# Editing a minibinder against a BrnT family toxin

The target was a bacterial toxin of the BrnT family: MNHLTFEWDSAKDASNLMKHGVSFSEAKTVFTDEFARLIADPDHSEDEDRFLLLGTSINSRLLVVCHCIREGEVIRVISARKADKRERKVYEGYRNA

The starting design was a 91-residue minibinder: EEVLFPANKGGLKLKSKTLEVPIGEKITDPLKKFLPKEVVKKLPKEAKFIKKPKHGFQESLKDDKGKRIILYISARRKDKDKLRVRIFLIQ

Folding the sequences together gives this model.
Amino acid sequence: MNHLTFEWDSAKDASNLMKHGVSFSEAKTVFTDEFARLIADPDHSEDEDRFLLLGTSINSRLLVVCHCIREGEVIRVISARKADKRERKVYEGYRNA
Amino acid sequence: EEVLFPANKGGLKLKSKTLEVPIGEKITDPLKKFLPKEVVKKLPKEAKFIKKPKHGFQESLKDDKGKRIILYISARRKDKDKLRVRIFLIQ
């Protein structure tokens, strides 16, 4: 069994922090939320293996983390942002179900 | 400029398997190697039968002990008749 490893483009990390107030270092911590859930990406192309993870970071912020899975069992973080009202309702519904 | 970061500070574990299968091949037996049999029984058909050259399935699940599982199944065409299927699980 392999340990989970993350990767990202450092320029995209910096840009994401400026635009969304979320670093990729924080975004990866969403994977440790036991209530995190995958949600559908309405803009997703069928030609791309991109996924959205909705969950709480170690900074107690509810985030949506766009990621993909790379060779060598690596999670690539592509973007991250704070969840909106609709997404929060989804998360709260799942957590309380 | 890609940077790798180890994730395992809270015991997160990764399981994966790559298969090469004919389009439409059932992958139920490979799935049982990663998941409890009861969880596999509950998966939808699209997780067990890959009929399209490009396919993505994702689901947040719980095992028999209530432990969270994030499951990804991805398929890409390898040849005109075969898919490369990746099963990826985080727990």
């Amino acid at each position: 069994m392999n340990h989970l490893t993350f990767e990202w483009d450092s320029a995209k990390d910096a840009s994401n922090l400026m635009k969304h107030g979320v670093s990729f270092s924080e975004a990866k911590t969403v994977f440790t939320d036991e209530f995190a859930r995958l949600i559908a990406d309405p803009d997703h192309s069928e030609d791309e293996d991109r996924f959205l993870l909705l969950g709480t970071s170690i900074n107690s912020r509810l985030l949506v983390v766009c990621h993909c899975i790379r060779e060598g069992e690596v999670i690539r973080v592509i973007s991250a942002r704070k969840a909106d009202k609709r997404e929060r309702k989804v998360y709260e519904g799942y957590r309380n179900a | 400029e890609e940077v790798l970061f180890p994730a395992n500070k809270g015991g997160l574990k990764l399981k994966s398997k790559t298969l090469e299968v004919p389009i439409g091949e059932k992958i139920t037996d490979p799935l049982k190697k990663f998941l409890p049999k009861e969880v596999v029984k509950k998966l939808p058909k699209e997780a067990k039968f890959i009929k399209k050259p490009k396919h993505g399935f994702q689901e947040s699940l719980k095992d028999d002990k209530g432990k969270r599982i994030i499951l990804y199944i991805s398929a890409r065409r390898k040849d005109k008749d075969k898919l490369r299927v990746r099963i990826f699980l985080i727990q």

The site had three main parts. The target's N-terminal segment, Met1 to Trp8, offered backbone for strand pairing. Its Leu4, Phe31, Leu38, Phe51 and Ile69 supplied hydrophobic surface, and its loop from Glu46 to Asp49 presented a run of negative charges.

All structures and outcomes here were computed, so they remain plausible predictions untested by experiment. Each candidate was made from, and compared with, the best design so far, called the baseline.

## Candidate 1: Phe57Gly, Ser74Tyr and Arg86Ile

Binder Phe57 grazed target Phe51, Ser74 hydrogen-bonded to target Asp49, and Arg86 formed a salt bridge with target Glu71. The predicted effect of the three edits on binding was neutral, and the baseline stayed.

Tyr74 packed against target Leu38, Phe51, His67 and Ile69, and Ile86 against target Ile69 and Glu73. However, the binder shifted, and its Val3 and Phe5 lost their backbone hydrogen bonds. Gains and losses may have cancelled.

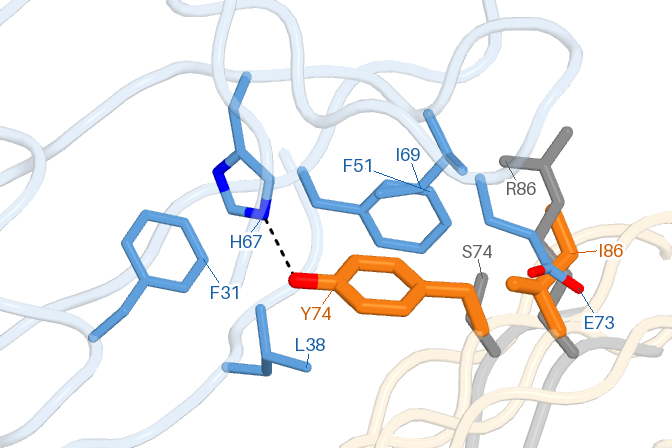
Ser74Tyr and Arg86Ile (old side chains gray, new orange) near target Phe31, Leu38, Phe51, His67, Ile69 and Glu73 (blue), with the old binder laid onto the new pose. Each close-up shows one of several predicted models, with close polar atoms joined by dashes; the text goes by what most predictions agree on, which may be fewer bonds.

## Candidate 2: Pro6Asp, Lys54Glu and Lys62Val

Binder Lys54 formed a salt bridge with target Asp47, while Pro6 and Lys62 made only glancing contacts. Once these edits were introduced, the design became a weaker binder in the model, and they were dropped.

Asp6 hydrogen-bonded to target His3, but Glu54 sat beside target Glu46. Trading attraction for repulsion at the acidic loop was a likely cost, though this edit was not tested alone.

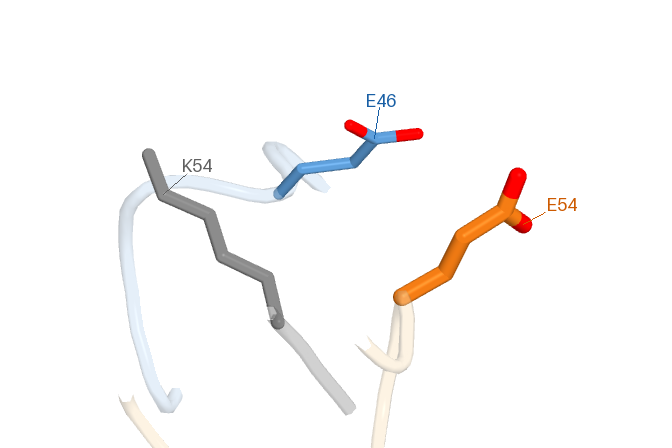
Lys54Glu beside target Glu46, with the old binder laid onto the new pose.

## Candidate 3: Leu14Ala and Ile70Leu

Binder Leu14 paired its backbone with target Asn2 and touched target Leu4 and Glu73; Ile70 rested on target Leu38. This variant, set against the baseline, was predicted to be a stronger binder, and both edits were carried forward.

Ala14 kept the same partners, and its neighbours gained contacts: Lys13 with target Met1 and His3, Ser16 with target Glu73 through a backbone hydrogen bond. Leu70 additionally reached target Leu53. A smaller residue 14 may have let the strand settle, or leucine's shape may have suited the hydrophobic patch better.

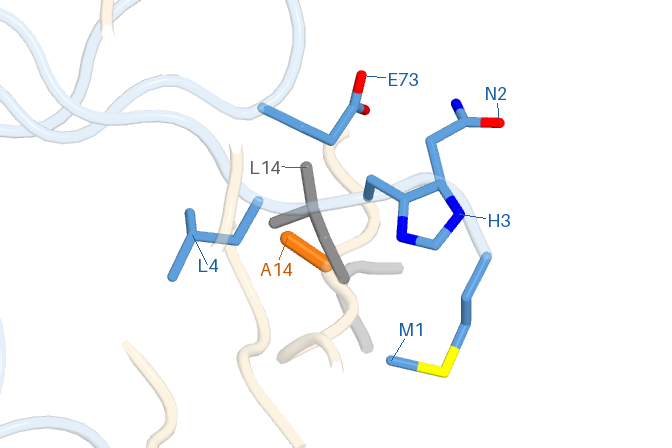
Leu14Ala among target Met1, Asn2, His3, Leu4 and Glu73.

## Candidate 4: Ala75Arg

Binder Ala75 had no consistent contact with the target. The computed effect of Ala75Arg on binding was negative, so alanine stayed.

Arg75 found no stable partner either, yet the binder moved and lost backbone hydrogen bonds to target Leu4, Phe6 and Trp8. That loss probably mattered, but the local contacts did not explain the movement.

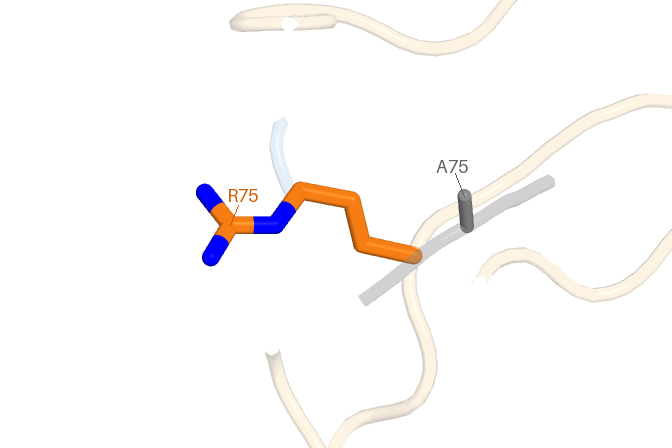
Ala75Arg, with no target residue near enough to draw.

## Candidate 5: Leu12Trp and Glu59Leu

Binder Leu12 paired its backbone with target Leu4 and nestled among target Leu4, Phe31 and Thr32; Glu59 brushed target Leu38. Once both edits were introduced, predicted binding became weaker, and neither was kept.

Trp12 touched the same residues and hydrogen-bonded to the backbone of target Phe31, but backbone pairing with target Leu4, Phe6 and Trp8 disappeared. The bulky indole may have pushed the chains out of alignment.

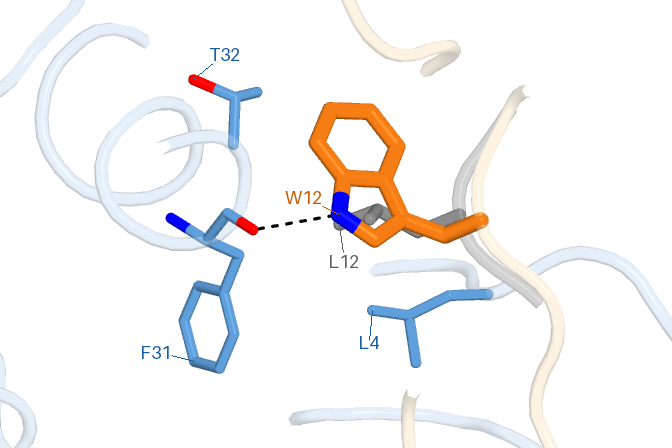
Leu12Trp with target Leu4, Phe31 and Thr32.

## Candidate 6: Gly11Pro

Binder Gly11 lay in a loop without a lasting target contact. The Gly11Pro variant, set against the baseline, was modelled as an equivalent binder and was not adopted.

Pro11 just reached target Thr32, and binder Ser74 gained a hydrogen bond to target Asp49. Proline restricts the backbone, which this loop apparently tolerated without profiting.

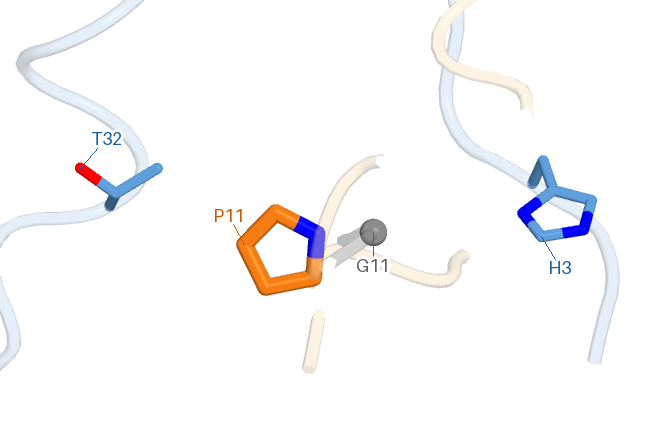
Gly11Pro near target His3 and Thr32.

## Candidate 7: Phe5Ile, Arg68Phe and Tyr72Ala

Binder Phe5 paired with target Phe6 and leaned on target Trp8. Arg68 hydrogen-bonded to the target backbone at Phe31 and Asp33, and Tyr72 contacted target Leu38, Phe51, His67 and Ile69. The predicted effect of these edits on binding was strongly negative, and they were discarded.

The binder could no longer be placed reliably, so new contacts could not be read. Removing two aromatic rings and arginine's hydrogen bonds together probably stripped away too much support.

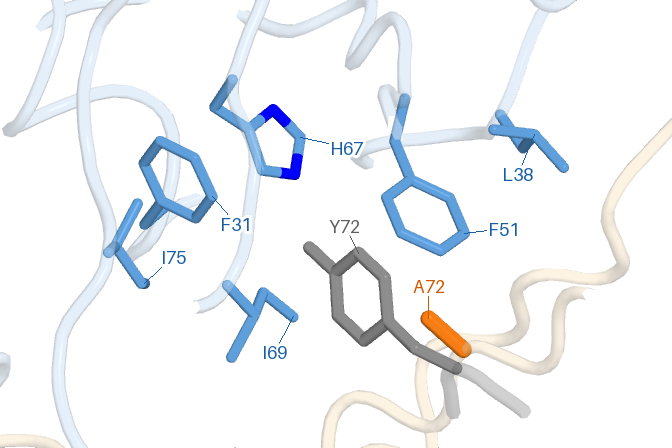
Tyr72Ala with target Phe31, Leu38, Phe51, His67, Ile69 and Ile75.

## Candidate 8: Lys13Asn

Binder Lys13, on the second strand, lay against target Met1, Asn2 and His3. Once Lys13Asn was introduced, the design became a tighter binder in the model and took over as the baseline.

Asn13 still touched target Met1 and Asn2. A short, neutral side chain may suit the target's amino terminus better than a positive one, but no new contact accounted for the gain.

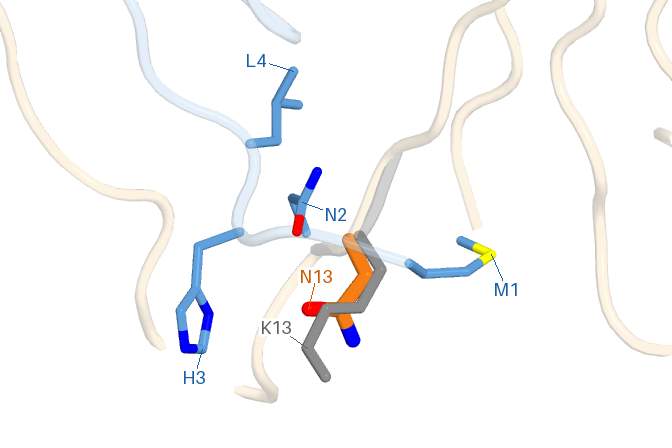
Lys13Asn beside target Met1, Asn2, His3 and Leu4.

## Candidate 9: Lys62Tyr

Binder Lys62, on the third strand, only skimmed target Glu34. The Lys62Tyr variant, set against the baseline, was predicted to be a far weaker binder, so lysine remained.

Tyr62 lay on target Arg37 and hydrogen-bonded to the backbone of target Leu38. These additions left the decline unexplained: more contacts need not mean a better design.

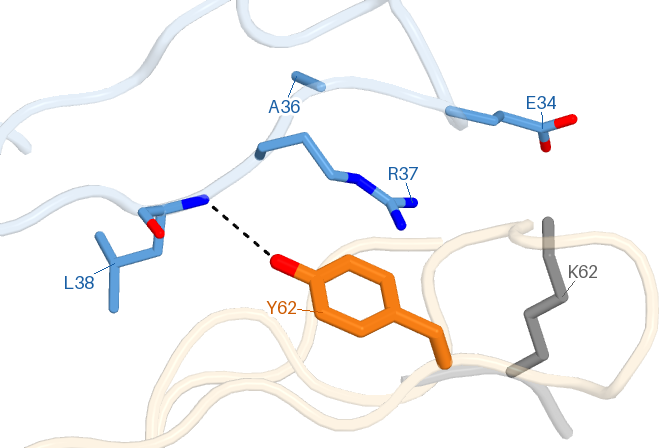
Lys62Tyr near target Glu34, Ala36, Arg37 and Leu38.

## Candidate 10: Gly56Ala, Ala75Arg and Arg86Tyr

Binder Gly56 had no regular partner, and Ala75 grazed target Asp49. Arg86 now touched target Ile69 and Arg70, hydrogen-bonding to the former's backbone. The modelled effect of the edits on binding was negative, and the baseline stood.

Ala56 met target Asp49 and Phe51, and Arg75 made a backbone hydrogen bond to target Asp49. Tyr86 retained only the packing against target Ile69, while binder Leu12 lost target Phe31. Ala75Arg, already unfavorable alone, was a reasonable suspect.

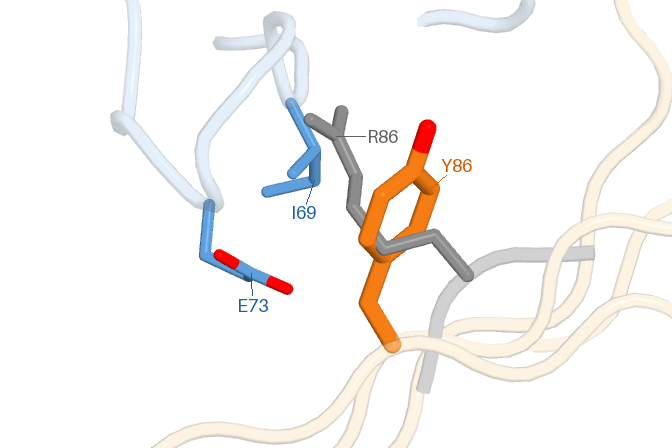
Arg86Tyr near target Ile69 and Glu73, with the old binder laid onto the new pose.

## Candidate 11: Arg68Val

Binder Arg68, on the fourth strand, hydrogen-bonded to the target backbone at Phe31 and Asp33 and also contacted target Glu34. Once Arg68Val was introduced, predicted binding became far weaker, and the edit was rejected.

Val68 still touched target Glu34 but made none of the hydrogen bonds. Backbone carbonyls need a donor, and valine's short hydrocarbon side chain has none, which likely explained the loss.

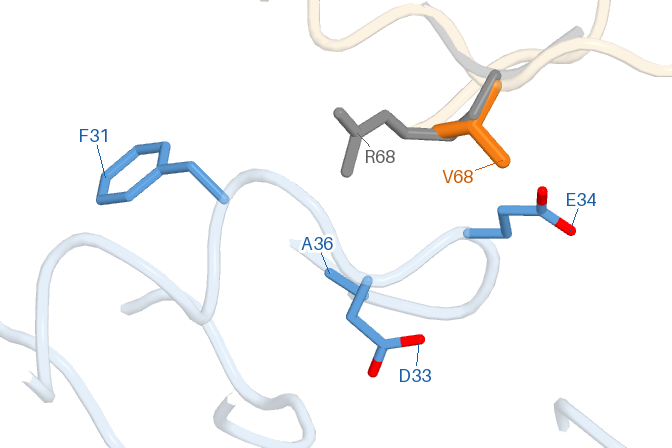
Arg68Val with target Phe31, Asp33, Glu34 and Ala36.

## Candidate 12: Glu2Lys and Arg68Lys

Binder Glu2 lightly touched target Trp8, while Arg68 held target Phe31, Asp33 and Glu34. This variant, set against the baseline, was an equivalent binder by prediction and was not carried forward.

Lys2 brushed target Glu7. Lys68 kept the hydrogen bond to target Phe31 and the packing against target Glu34, suggesting that another long, positive donor could do what valine could not.

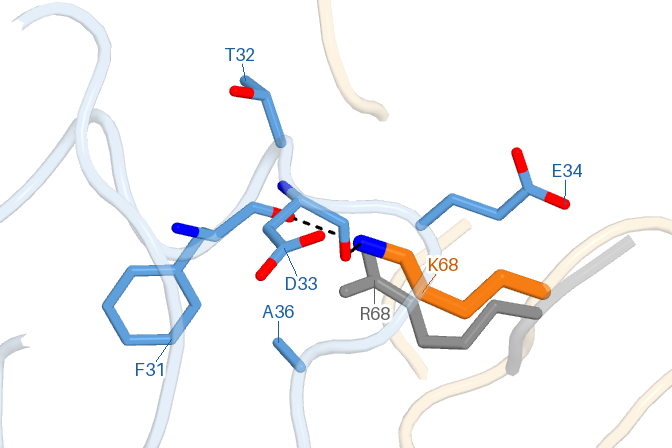
Arg68Lys near target Phe31, Thr32, Asp33, Glu34 and Ala36.

## Candidate 13: Gln58Ser, Arg68Lys and Arg86Met

Binder Gln58 rested on target Leu38 and Phe51, Arg68 engaged target Phe31, Asp33 and Glu34, and Arg86 touched target Ile69 and Arg70. The predicted effect of the edits on binding was positive, and all three entered the baseline.

Ser58 and Lys68 kept those partners, while Met86 spread across target Ile69, Arg70 and Glu71. Binder Gly56 and Arg76 gained hydrogen bonds to target Asp49 and Glu48, respectively. Slimmer side chains may have let the sheet approach the acidic loop, though no single edit could be credited.

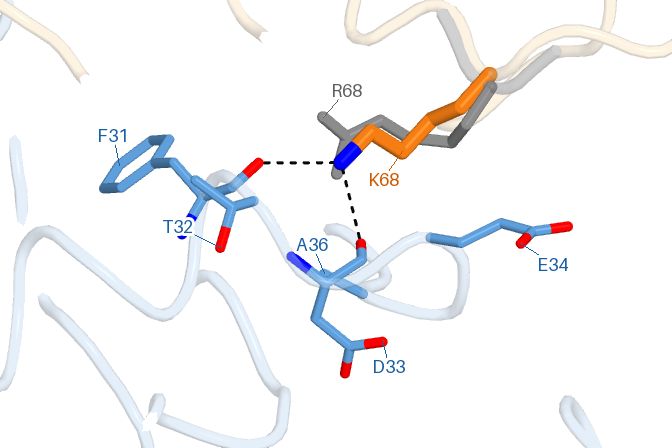
Arg68Lys with target Phe31, Thr32, Asp33, Glu34 and Ala36.

## Candidate 14: Glu59Gly, Lys68Arg and Ser74Ala

Binder Glu59 skimmed target Leu38, Lys68 bonded to the backbone of target Phe31 and Asp33, and Ser74 hydrogen-bonded to target Asp49. Once these edits were introduced, the design became a far weaker binder in the model and was set aside.

No dependable pose emerged. Arginine had served at position 68 before, so likelier causes were the missing serine hydroxyl or a flexible glycine loosening the third strand.

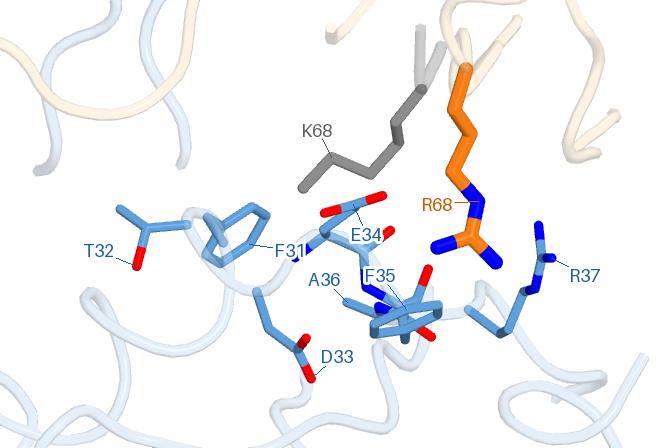
Lys68Arg near target Phe31 through Arg37, with the variant laid onto the earlier design's pose.

## Candidate 15: Phe5Met, Ala14Val and Ser74Lys

Binder Phe5 and Ala14 paired their backbones with target Phe6 and Asn2, respectively, and Ser74 contacted target Asp49 and Ile69. This variant, set against the baseline, was expected to bind far more weakly and was dropped.

Lys74 formed a salt bridge with target Asp49, but the binder shifted. Val14 lost contact with target Leu4, Met5 hardly reached the target, and pairing with target Phe6 and Trp8 vanished. The new charge pair apparently could not offset the disturbed strand.

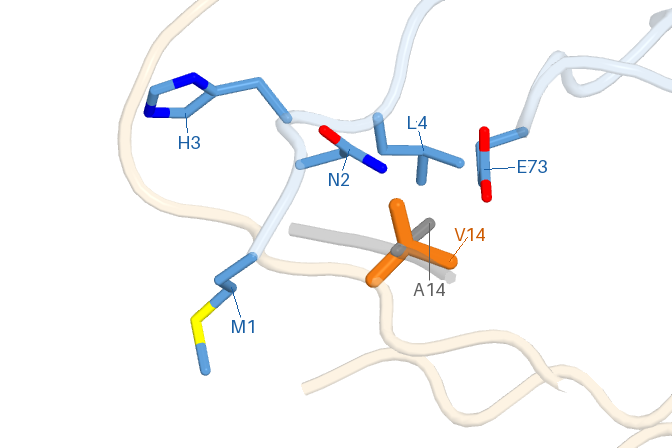
Ala14Val among target Met1, Asn2, His3, Leu4 and Glu73.

## Candidate 16: Leu4Trp, Ala7Met and Ser60Tyr

Binder Leu4 touched target Glu7, binder Ala7 paired with target Leu4, and Ser60 hydrogen-bonded to the backbone of target Leu38. The computed effect of these edits on binding was strongly negative, and none was retained.

Neither Trp4 nor Met7 held a stable contact, and Tyr60 bonded to the backbone of target Glu34 instead. One or more of the larger side chains probably fitted poorly where the chains ran close together.

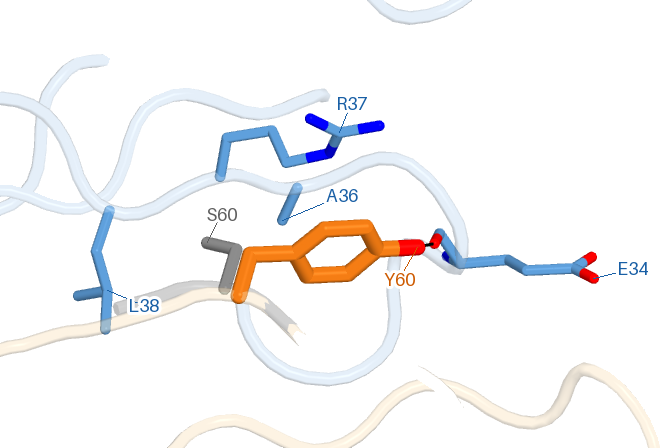
Ser60Tyr near target Glu34, Ala36, Arg37 and Leu38.

## Candidate 17: Arg76Phe and Ile90Val

Binder Arg76 formed a salt bridge with target Asp49 and hydrogen-bonded to the backbone of target Asp47 and Glu48. Ile90 sat against target Leu4, Phe31 and Ile75. Once both edits were introduced, predicted binding became far weaker, and the baseline stayed.

The binder's position was too uncertain to assign contacts. Phenylalanine offers the acidic loop neither charge nor a side-chain donor, and valine fills less space than isoleucine; either could have contributed.

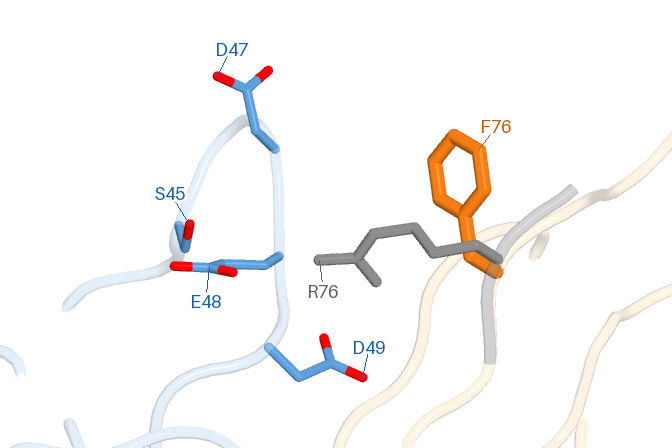
Arg76Phe near target Ser45, Asp47, Glu48 and Asp49, with the variant laid onto the earlier design's pose.

## Candidate 18: Asn13Ser, Ser74Tyr and Ile90Leu

Binder Asn13 contacted target Met1 through His3, Ser74 bonded to target Asp49, and Ile90 touched target Leu4, Phe31 and Ile75. This variant, set against the baseline, was modelled as a far weaker binder and was not kept.

Tyr74 again reached the patch around target Phe51, and the pose again shifted. Ser13 only grazed target Asn2, Leu90 kept only target Leu4, and binder Leu12 lost target Leu4 and Phe31. Accommodating the tyrosine may have displaced the binder, although the other edits could share responsibility.

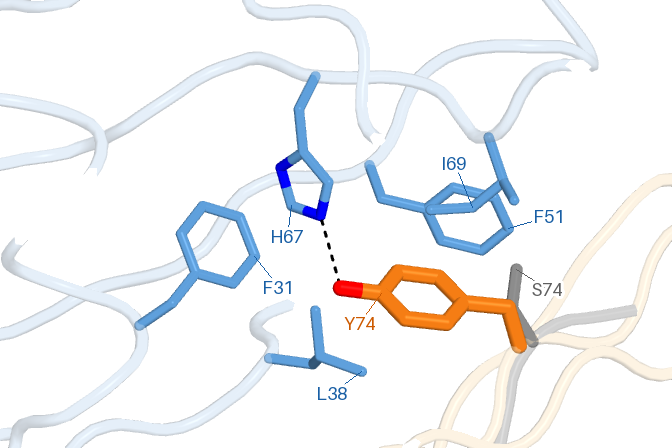
Ser74Tyr near target Phe31, Leu38, Phe51, His67 and Ile69, with the old binder laid onto the new pose.

## The resulting design

Candidate 13 was the best overall, carrying Lys13Asn, Leu14Ala, Gln58Ser, Arg68Lys, Ile70Leu and Arg86Met. It was predicted to bind far better than the start, with a confidently modelled interface.

Its sequence was: EEVLFPANKGGLNAKSKTLEVPIGEKITDPLKKFLPKEVVKKLPKEAKFIKKPKHGFSESLKDDKGKKILLYISARRKDKDKLRVMIFLIQ

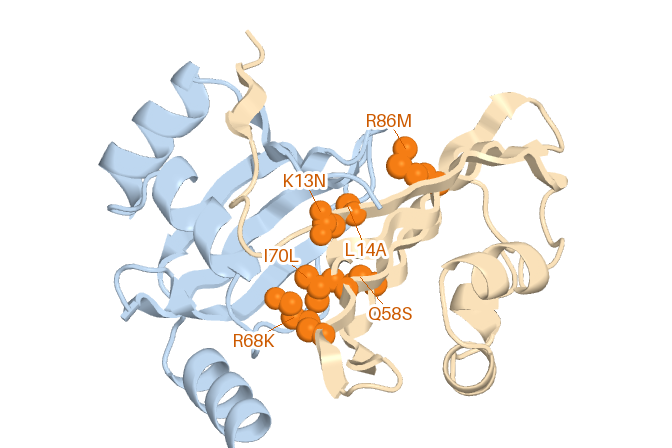
The whole final complex, with the target pale blue, the binder pale orange and the side chains that differ from the start as orange spheres.

## What this target wants from a binder

The predictions favored backbone pairing with the target's N-terminal segment through binder Val3, Phe5, Ala7, Leu12 and Ala14, with asparagine preferred to lysine at position 13. They also favored hydrophobic cover: binder Leu12 and Ile90 over target Leu4 and Phe31, binder Leu70 and Tyr72 over target Leu38, and binder Met86 and Phe88 over target Ile69.

Among polar contacts, they favored a long, positive donor, lysine or arginine, at binder position 68. The best design also had small serines at 58, 60 and 74, and presented Lys54 and Arg76 to the acidic loop, although the evidence for these came from combined edits.

The clearest things to avoid, each tested alone, were valine at binder position 68, tyrosine at 62 and arginine at 75. Combined edits also argued against negative charge facing the acidic loop and extra bulk where the backbones paired. Throughout the predictions, a new local contact was a poor trade for established strand pairing.